# Nanobody substitutions against a DUF3263 domain-containing protein

The target is a DUF3263 domain-containing protein from Nocardioidaceae.

Target sequence: MLSVRDHMTLRLASAHYRYPARREADVHELLAMSPTLFWRHVHTLLDSPAALAAYPREVNRLRRLREQRRGARRAT

Starting nanobody, numbered sequentially rather than by an antibody scheme: QVQLVESGGGLVQPGGSLRLSCAASGFTFSRYVMNWYRQVPGQGLEWVTSIGRRGVTLYADSVKGRFTVSRDNPKSTVSLQMNSLKPEDTGVYYCMAMALTPRDKDHWGQGTQVTVSS

Predicted starting complex, target first:
Amino acid sequence: MLSVRDHMTLRLASAHYRYPARREADVHELLAMSPTLFWRHVHTLLDSPAALAAYPREVNRLRRLREQRRGARRAT
Amino acid sequence: QVQLVESGGGLVQPGGSLRLSCAASGFTFSRYVMNWYRQVPGQGLEWVTSIGRRGVTLYADSVKGRFTVSRDNPKSTVSLQMNSLKPEDTGVYYCMAMALTPRDKDHWGQGTQVTVSS
């Protein structure tokens, strides 16, 4: 199942932040992760069945954003 | 010796309130992220809420707006105010201290029973 760190990661990634620096500060406080490590962990979780089951809307939205990034690279 | 001791559980009617407390000893409480989990019979552990060292909070959707987590670092306590309780909130509530460095270990309490029933 999801660890507490996995729950925090998905909640922080999916939450609305007006300023990206504020998300980075919350990530540092709650997880002690750099932005690079945090987003790497997010993308690992997006392939997890447990993450999809617990956060279906959030995971599906984040997966679509990841796919849009891949499509943009291919179009260039 | 590390201890986390939960208290404040009990039987309450739907719509009622309870306040859980978790007293910590044997480690540097202020360096840990504090968490509440619950064990619903027949289901796995469910994460409920977290509170960071400086007070940043996160809540599960199922409890957001009804539960409030707080911490008192000088007293080495974390509290969970639970309002508008529902039968689905029934379970054993565990306090958990999450380490932020690889050297340290996570610590778990023994749990306190919350029963929401008419």

All structures and outcomes here come from computational prediction, and none has been measured in an experiment.

## L58I

L58I leaves predicted affinity about the same as that of the starting design, the first template. In the binder's CDR2, Leu58 rests against the target's Met8, Arg11, Leu12 and Leu30. Isoleucine keeps only the contacts with the two leucines, which suggests that this hydrophobic packing is enough to maintain the fit. The template keeps Leu58.

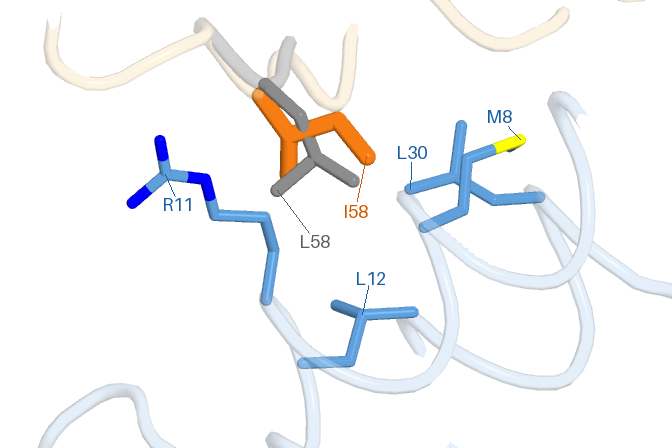
L58I beside target Met8, Arg11, Leu12 and Leu30, with the old side chain in gray, the new one in orange and target residues in blue. Dashes in these pictures mark polar contacts in a single prediction; the text follows the consensus of the predictions, so the two can differ.

## I51P

I51P is predicted to weaken binding greatly. The binder's Ile51, in CDR2, only grazes target Leu30, yet the proline variant yields no reliable model of the complex. Proline lacks an amide hydrogen and restricts the backbone, so it may distort the stretch just after it, where binder residues 53 to 56 make backbone hydrogen bonds to target Glu29. Ile51 stays.

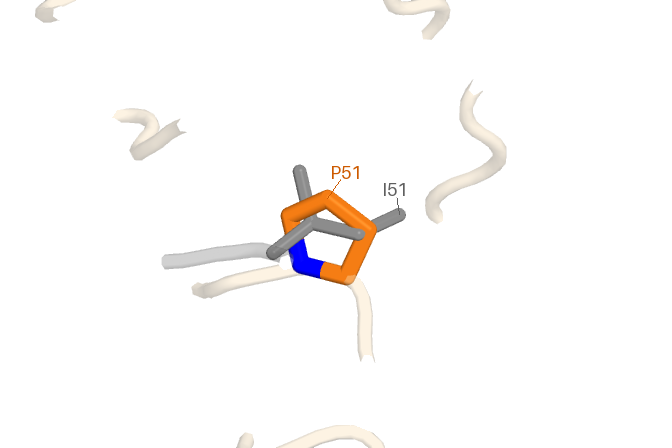
I51P, with no target residue near enough to be drawn.

## Y59H

With Y59H, predicted binding is essentially unchanged. The backbone of Tyr59 in CDR2 forms a hydrogen bond to target Arg11, whereas histidine hardly reaches that residue. Meanwhile the binder's Arg54 gains packing against target Glu29, which may offset the loss. The substitution is not carried forward.

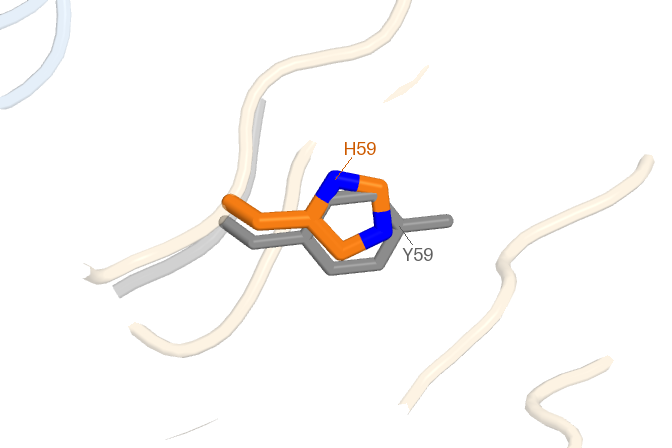
Y59H, shown without target residues because none lies close enough.

## N35Y

N35Y is predicted to destabilize the complex severely. Asn35 in CDR1 lies against target Val4, and tyrosine extends this contact to Met8. The binder's Trp47 also gains contact with Met8, but its Met98 loses that residue and its Val56 loses target Leu30.

The large ring probably disturbs the surrounding packing, at a cost greater than any relief from the binder's Asp61 no longer lying near the like-charged target Glu58. The template retains Asn35.

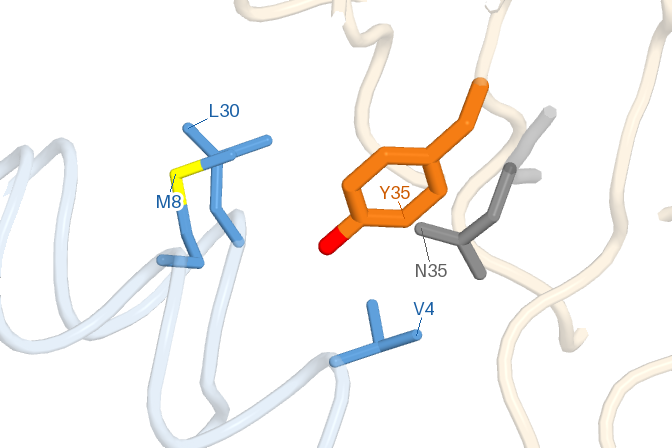
N35Y with target Val4, Met8 and Leu30.

## V56I

The V56I variant performs on a par with the template in silico. Val56 in CDR2 touches target Asp26, Glu29 and Leu30, and its backbone bonds to Glu29. Isoleucine preserves all of this except the Leu30 contact, and the close approach of binder Asp61 to target Glu58 disappears. One extra carbon seems to be tolerated without benefit, and Val56 remains.

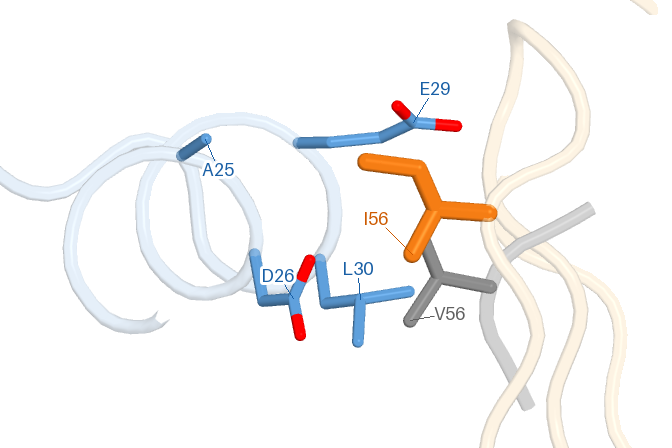
V56I near target Ala25, Asp26, Glu29 and Leu30.

## G52I

Predicted affinity is far lower with G52I. Gly52 in CDR2 makes only marginal contact with target Glu29 and Leu30, and with isoleucine the binder cannot be placed confidently on the target. A branched side chain may block the loop's close approach, or the loop may need a backbone conformation that favors glycine. Gly52 is kept.

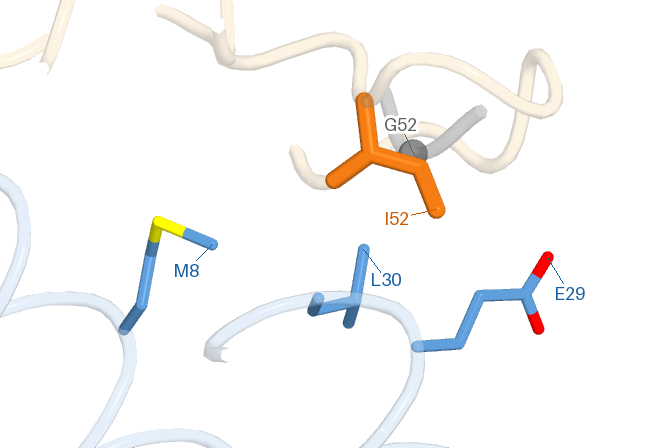
G52I with target Met8, Glu29 and Leu30.

## V56F

V56F underperforms the template in silico. Phenylalanine keeps valine's contacts with target Asp26 and Leu30 and the backbone bond to Glu29, but trades packing against Glu29 for packing against Leu12. The binder's Leu58 loses its own contact with Leu12, so the ring may be competing with a neighbor for the same surface. A new hydrogen bond from binder Arg53 to the backbone of target His28 apparently does not compensate, and the template keeps Val56.

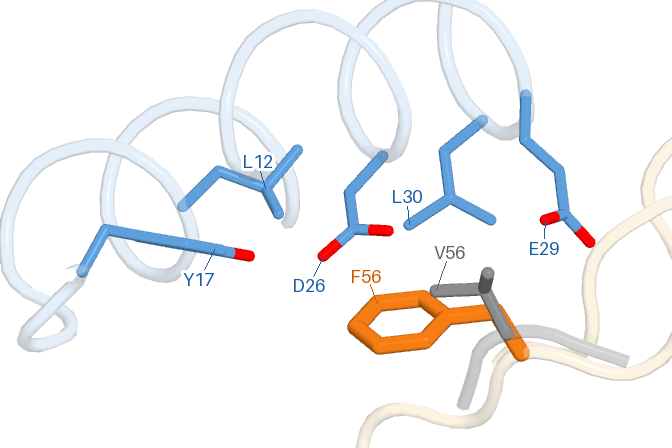
V56F among target Leu12, Tyr17, Asp26, Glu29 and Leu30.

## D106P

D106P has no appreciable effect on predicted binding. Asp106 in CDR3 forms a salt bridge with target Arg5, while proline makes no consistent contact with the target. The binder's Leu100 also loses target Leu31. The salt bridge therefore appears dispensable, as charge pairs can be when water competes for both partners. The template is unchanged.

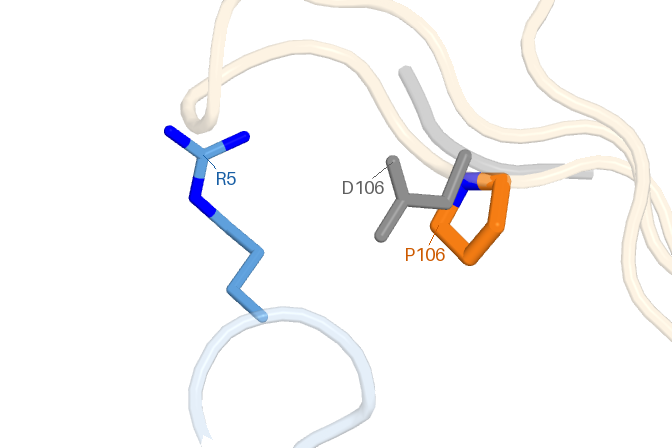
D106P next to target Arg5.

## A99E

A99E is predicted to diminish binding. Ala99 in CDR3 bonds to target Arg5 through its backbone, and glutamate keeps that bond without adding a salt bridge, despite the complementary charge. The contacts do not explain the decline, though the cost of partly desolvating an unpaired carboxylate is one possibility. Ala99 stays.

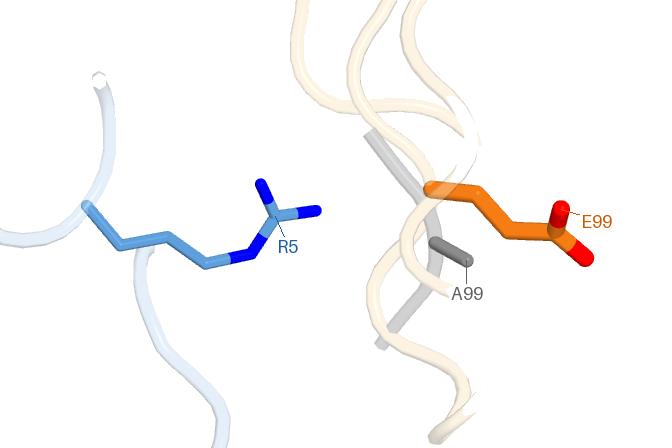
A99E next to target Arg5.

## Y59P

Y59P is predicted to strengthen binding. Proline at this CDR2 position makes the same backbone hydrogen bond to target Arg11 as tyrosine does, so no new contact accounts for the gain. Since histidine is neutral here, the tyrosine ring itself seems unnecessary, and proline may help by holding the backbone beside binder Leu58 in a suitable shape. This variant becomes the template.

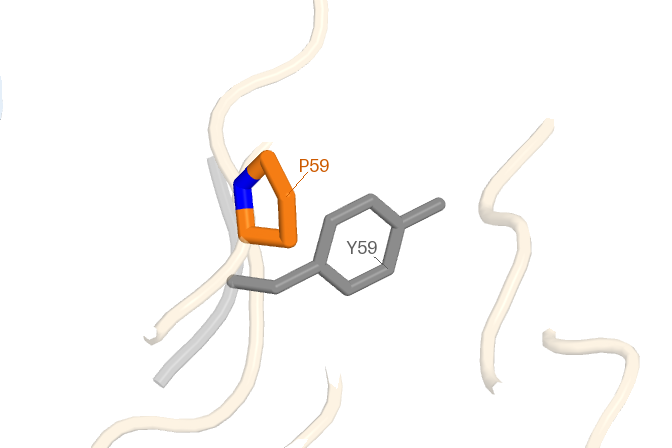
Y59P, with no target residue within drawing distance.

## V33E

On the Y59P template, V33E sharply lowers predicted affinity. Val33 in CDR1 sits against target Leu30. Glutamate touches both Leu30 and Met8, while the binder's Leu100 loses contact with target Leu31. The longer side chain brings a charge to a nonpolar surface, where it probably sheds water without finding a partner. Val33 is retained.

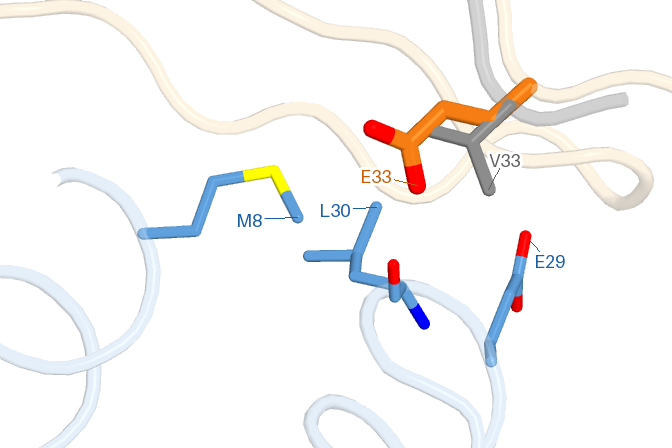
V33E with target Met8, Glu29 and Leu30.

## R54Y

R54Y roughly matches the template in silico. In the current template, Arg54 of CDR2 holds target Glu29 through both a backbone hydrogen bond and a salt bridge. Tyrosine keeps the backbone bond and replaces the charge pair with packing against Glu29. Either the two side chains contribute similarly or the backbone bond does most of the work. Arg54 remains.

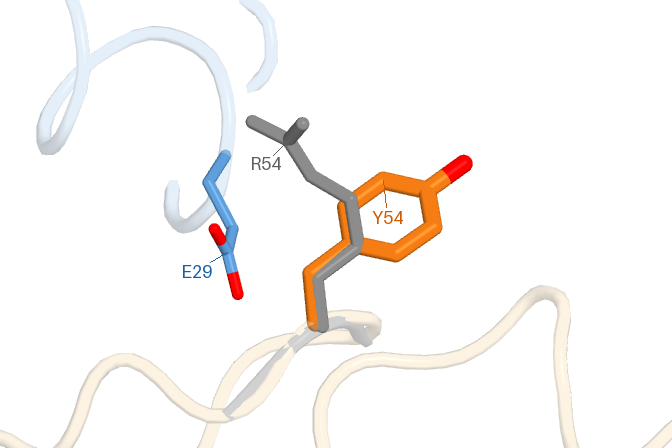
R54Y beside target Glu29.

## L58F

L58F is predicted to boost binding. Phenylalanine retains leucine's contacts with target Met8, Arg11, Leu12 and Leu30 and also reaches Ala15. Some framework contacts go: binder Tyr37 loses its hydrogen bond and packing with target Val4, and binder Trp47 loses target His7.

The ring probably covers this largely hydrophobic patch well enough to outweigh those losses. That reading fits the neutral result for isoleucine, which adds no bulk. L58F joins Y59P in the template.

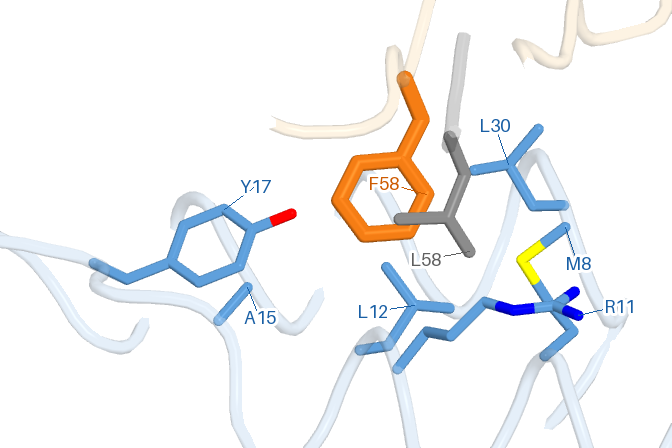
L58F among target Met8, Arg11, Leu12, Ala15, Tyr17 and Leu30.

## G52R

Against the L58F+Y59P template, G52R underperforms by a wide margin in silico. Where the binder's glycine lightly brushes target Glu29 and Leu30, arginine gives no dependable bound arrangement. Its charge might seem suited to Glu29, but two chemically different side chains have now had the same effect here, which points to a limit of space or backbone geometry. Gly52 stays.

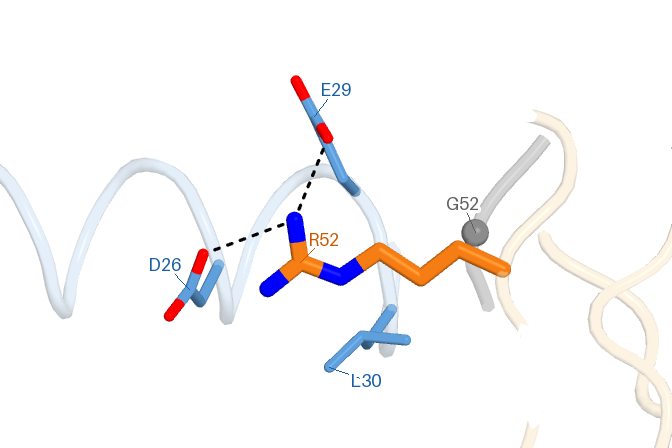
G52R near target Asp26, Glu29 and Leu30.

## V33L

V33L is predicted to weaken binding greatly. Leucine keeps valine's contact with target Leu30 and adds Met8, and binder Tyr37 regains packing against target Val4. In CDR3, however, Leu100 loses target Ala32 and Asp106 loses its salt bridge to target Arg5.

Leucine is uncharged, so charge cannot be the only hazard at this position. Both it and glutamate reach Met8 and cost Leu100 a contact, suggesting that a longer side chain shifts the way the binder sits. The template keeps Val33.

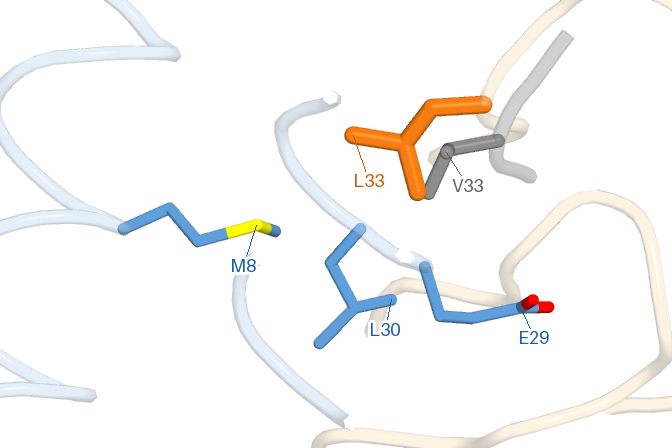
V33L with target Met8, Glu29 and Leu30.

## D106K

Predicted affinity holds about steady with D106K. The binder's lysine gives up aspartate's salt bridge to target Arg5 and lies against target Val4, and binder Ala99 loses its backbone bond to Arg5. In exchange, the binder's Asp104 pairs with Arg5, and its Trp47 and Leu100 gain contacts with target Met8 and Leu30, respectively. CDR3 seems able to absorb the charge reversal by rearranging. The substitution is not adopted.

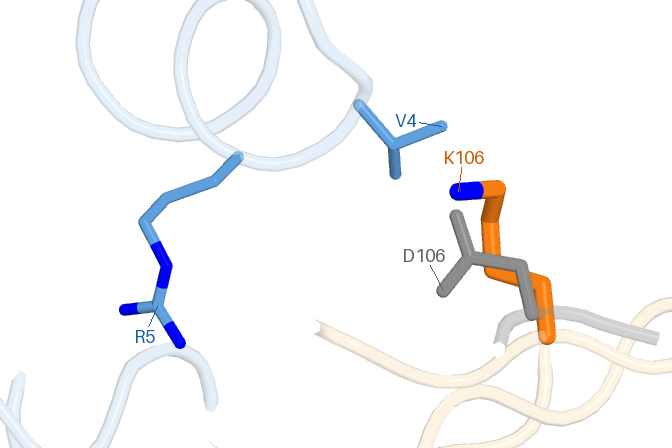
D106K beside target Val4 and Arg5.

## V33I

V33I is predicted to destabilize the complex. Isoleucine touches target Leu30 just as the binder's valine does, so the contacts offer no explanation. The penalty is milder than with leucine or glutamate, perhaps because isoleucine preserves valine's branching near the backbone while still being too large. Val33 remains.

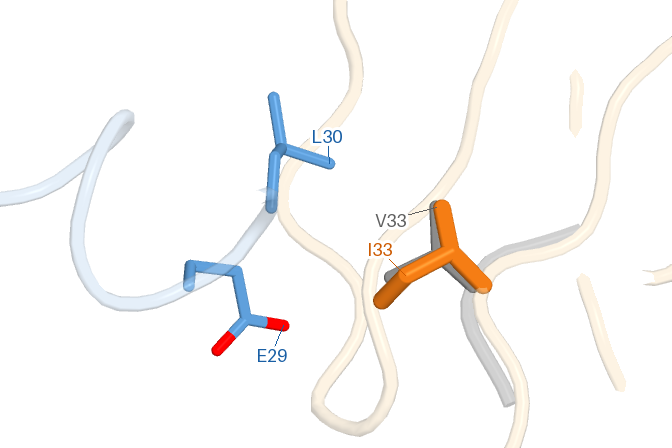
V33I with target Glu29 and Leu30.

## N35Y on the L58F+Y59P template

In this background, N35Y again gives far lower predicted affinity. The binder's Asn35 now only skims target Met8, whereas tyrosine presses against Val4 and Met8. Binder Trp47 once more gains contact with Met8, but binder Val56 loses its backbone hydrogen bond to target Glu29. In both backgrounds the ring costs Val56 an interaction, consistent with bulk at position 35 unsettling CDR2. Asn35 is kept.

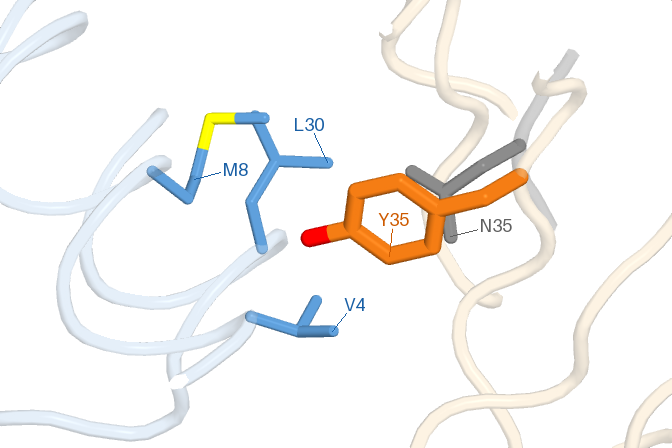
N35Y on the L58F+Y59P template, with target Val4, Met8 and Leu30.

## Final design: L58F+Y59P

The best design overall is L58F+Y59P, which outperforms the starting nanobody in silico and has a confidently modelled interface.

Final sequence: QVQLVESGGGLVQPGGSLRLSCAASGFTFSRYVMNWYRQVPGQGLEWVTSIGRRGVTFPADSVKGRFTVSRDNPKSTVSLQMNSLKPEDTGVYYCMAMALTPRDKDHWGQGTQVTVSS

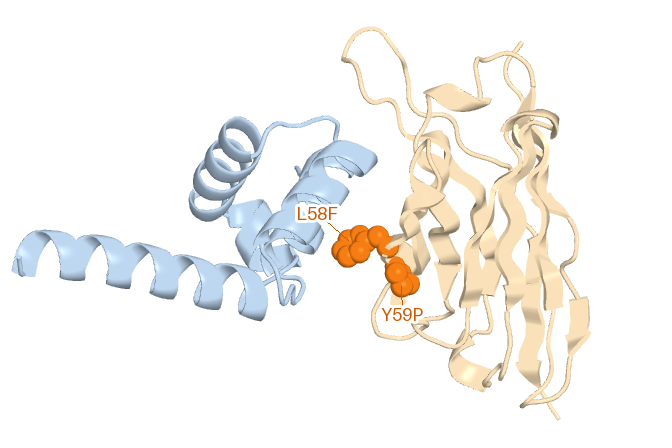
The whole final complex, with the target in pale blue, the binder in pale orange and the L58F+Y59P side chains as orange spheres.

## What the predictions favor against this target

The predictions favor an interface built around the binder's CDR2. Phenylalanine at position 58 covers target Met8, Arg11, Leu12, Ala15 and Leu30. Proline is favored at 59, probably for its effect on the backbone, since it makes no steady target contact in the final model. Binder residues 53 to 56 hold target Glu29 through backbone hydrogen bonds, with arginine or tyrosine acceptable at 54 and valine or isoleucine at 56. This arrangement appears to need glycine at 52 and no proline at 51.

In CDR1, compact side chains fare best: valine at 33, against target Leu30, and asparagine rather than tyrosine at 35. Framework Trp47 rests against target Arg11. CDR3 supplies further packing through residues that are not varied here, with Met96 on target Val4, Met98 on Val4 and Arg5, and Leu100 on Leu31 and Ala32. The binder's Ala99 and Asp106 also engage Arg5, although position 106 tolerates both proline and lysine.

The predictions disfavor larger side chains at binder positions 33, 35 and 52, phenylalanine at 56 and glutamate at 99. Placing an opposite charge near target Arg5 or Glu29 is not enough to raise predicted affinity, and among the enlargements tried, only the ring at position 58 is predicted to strengthen binding.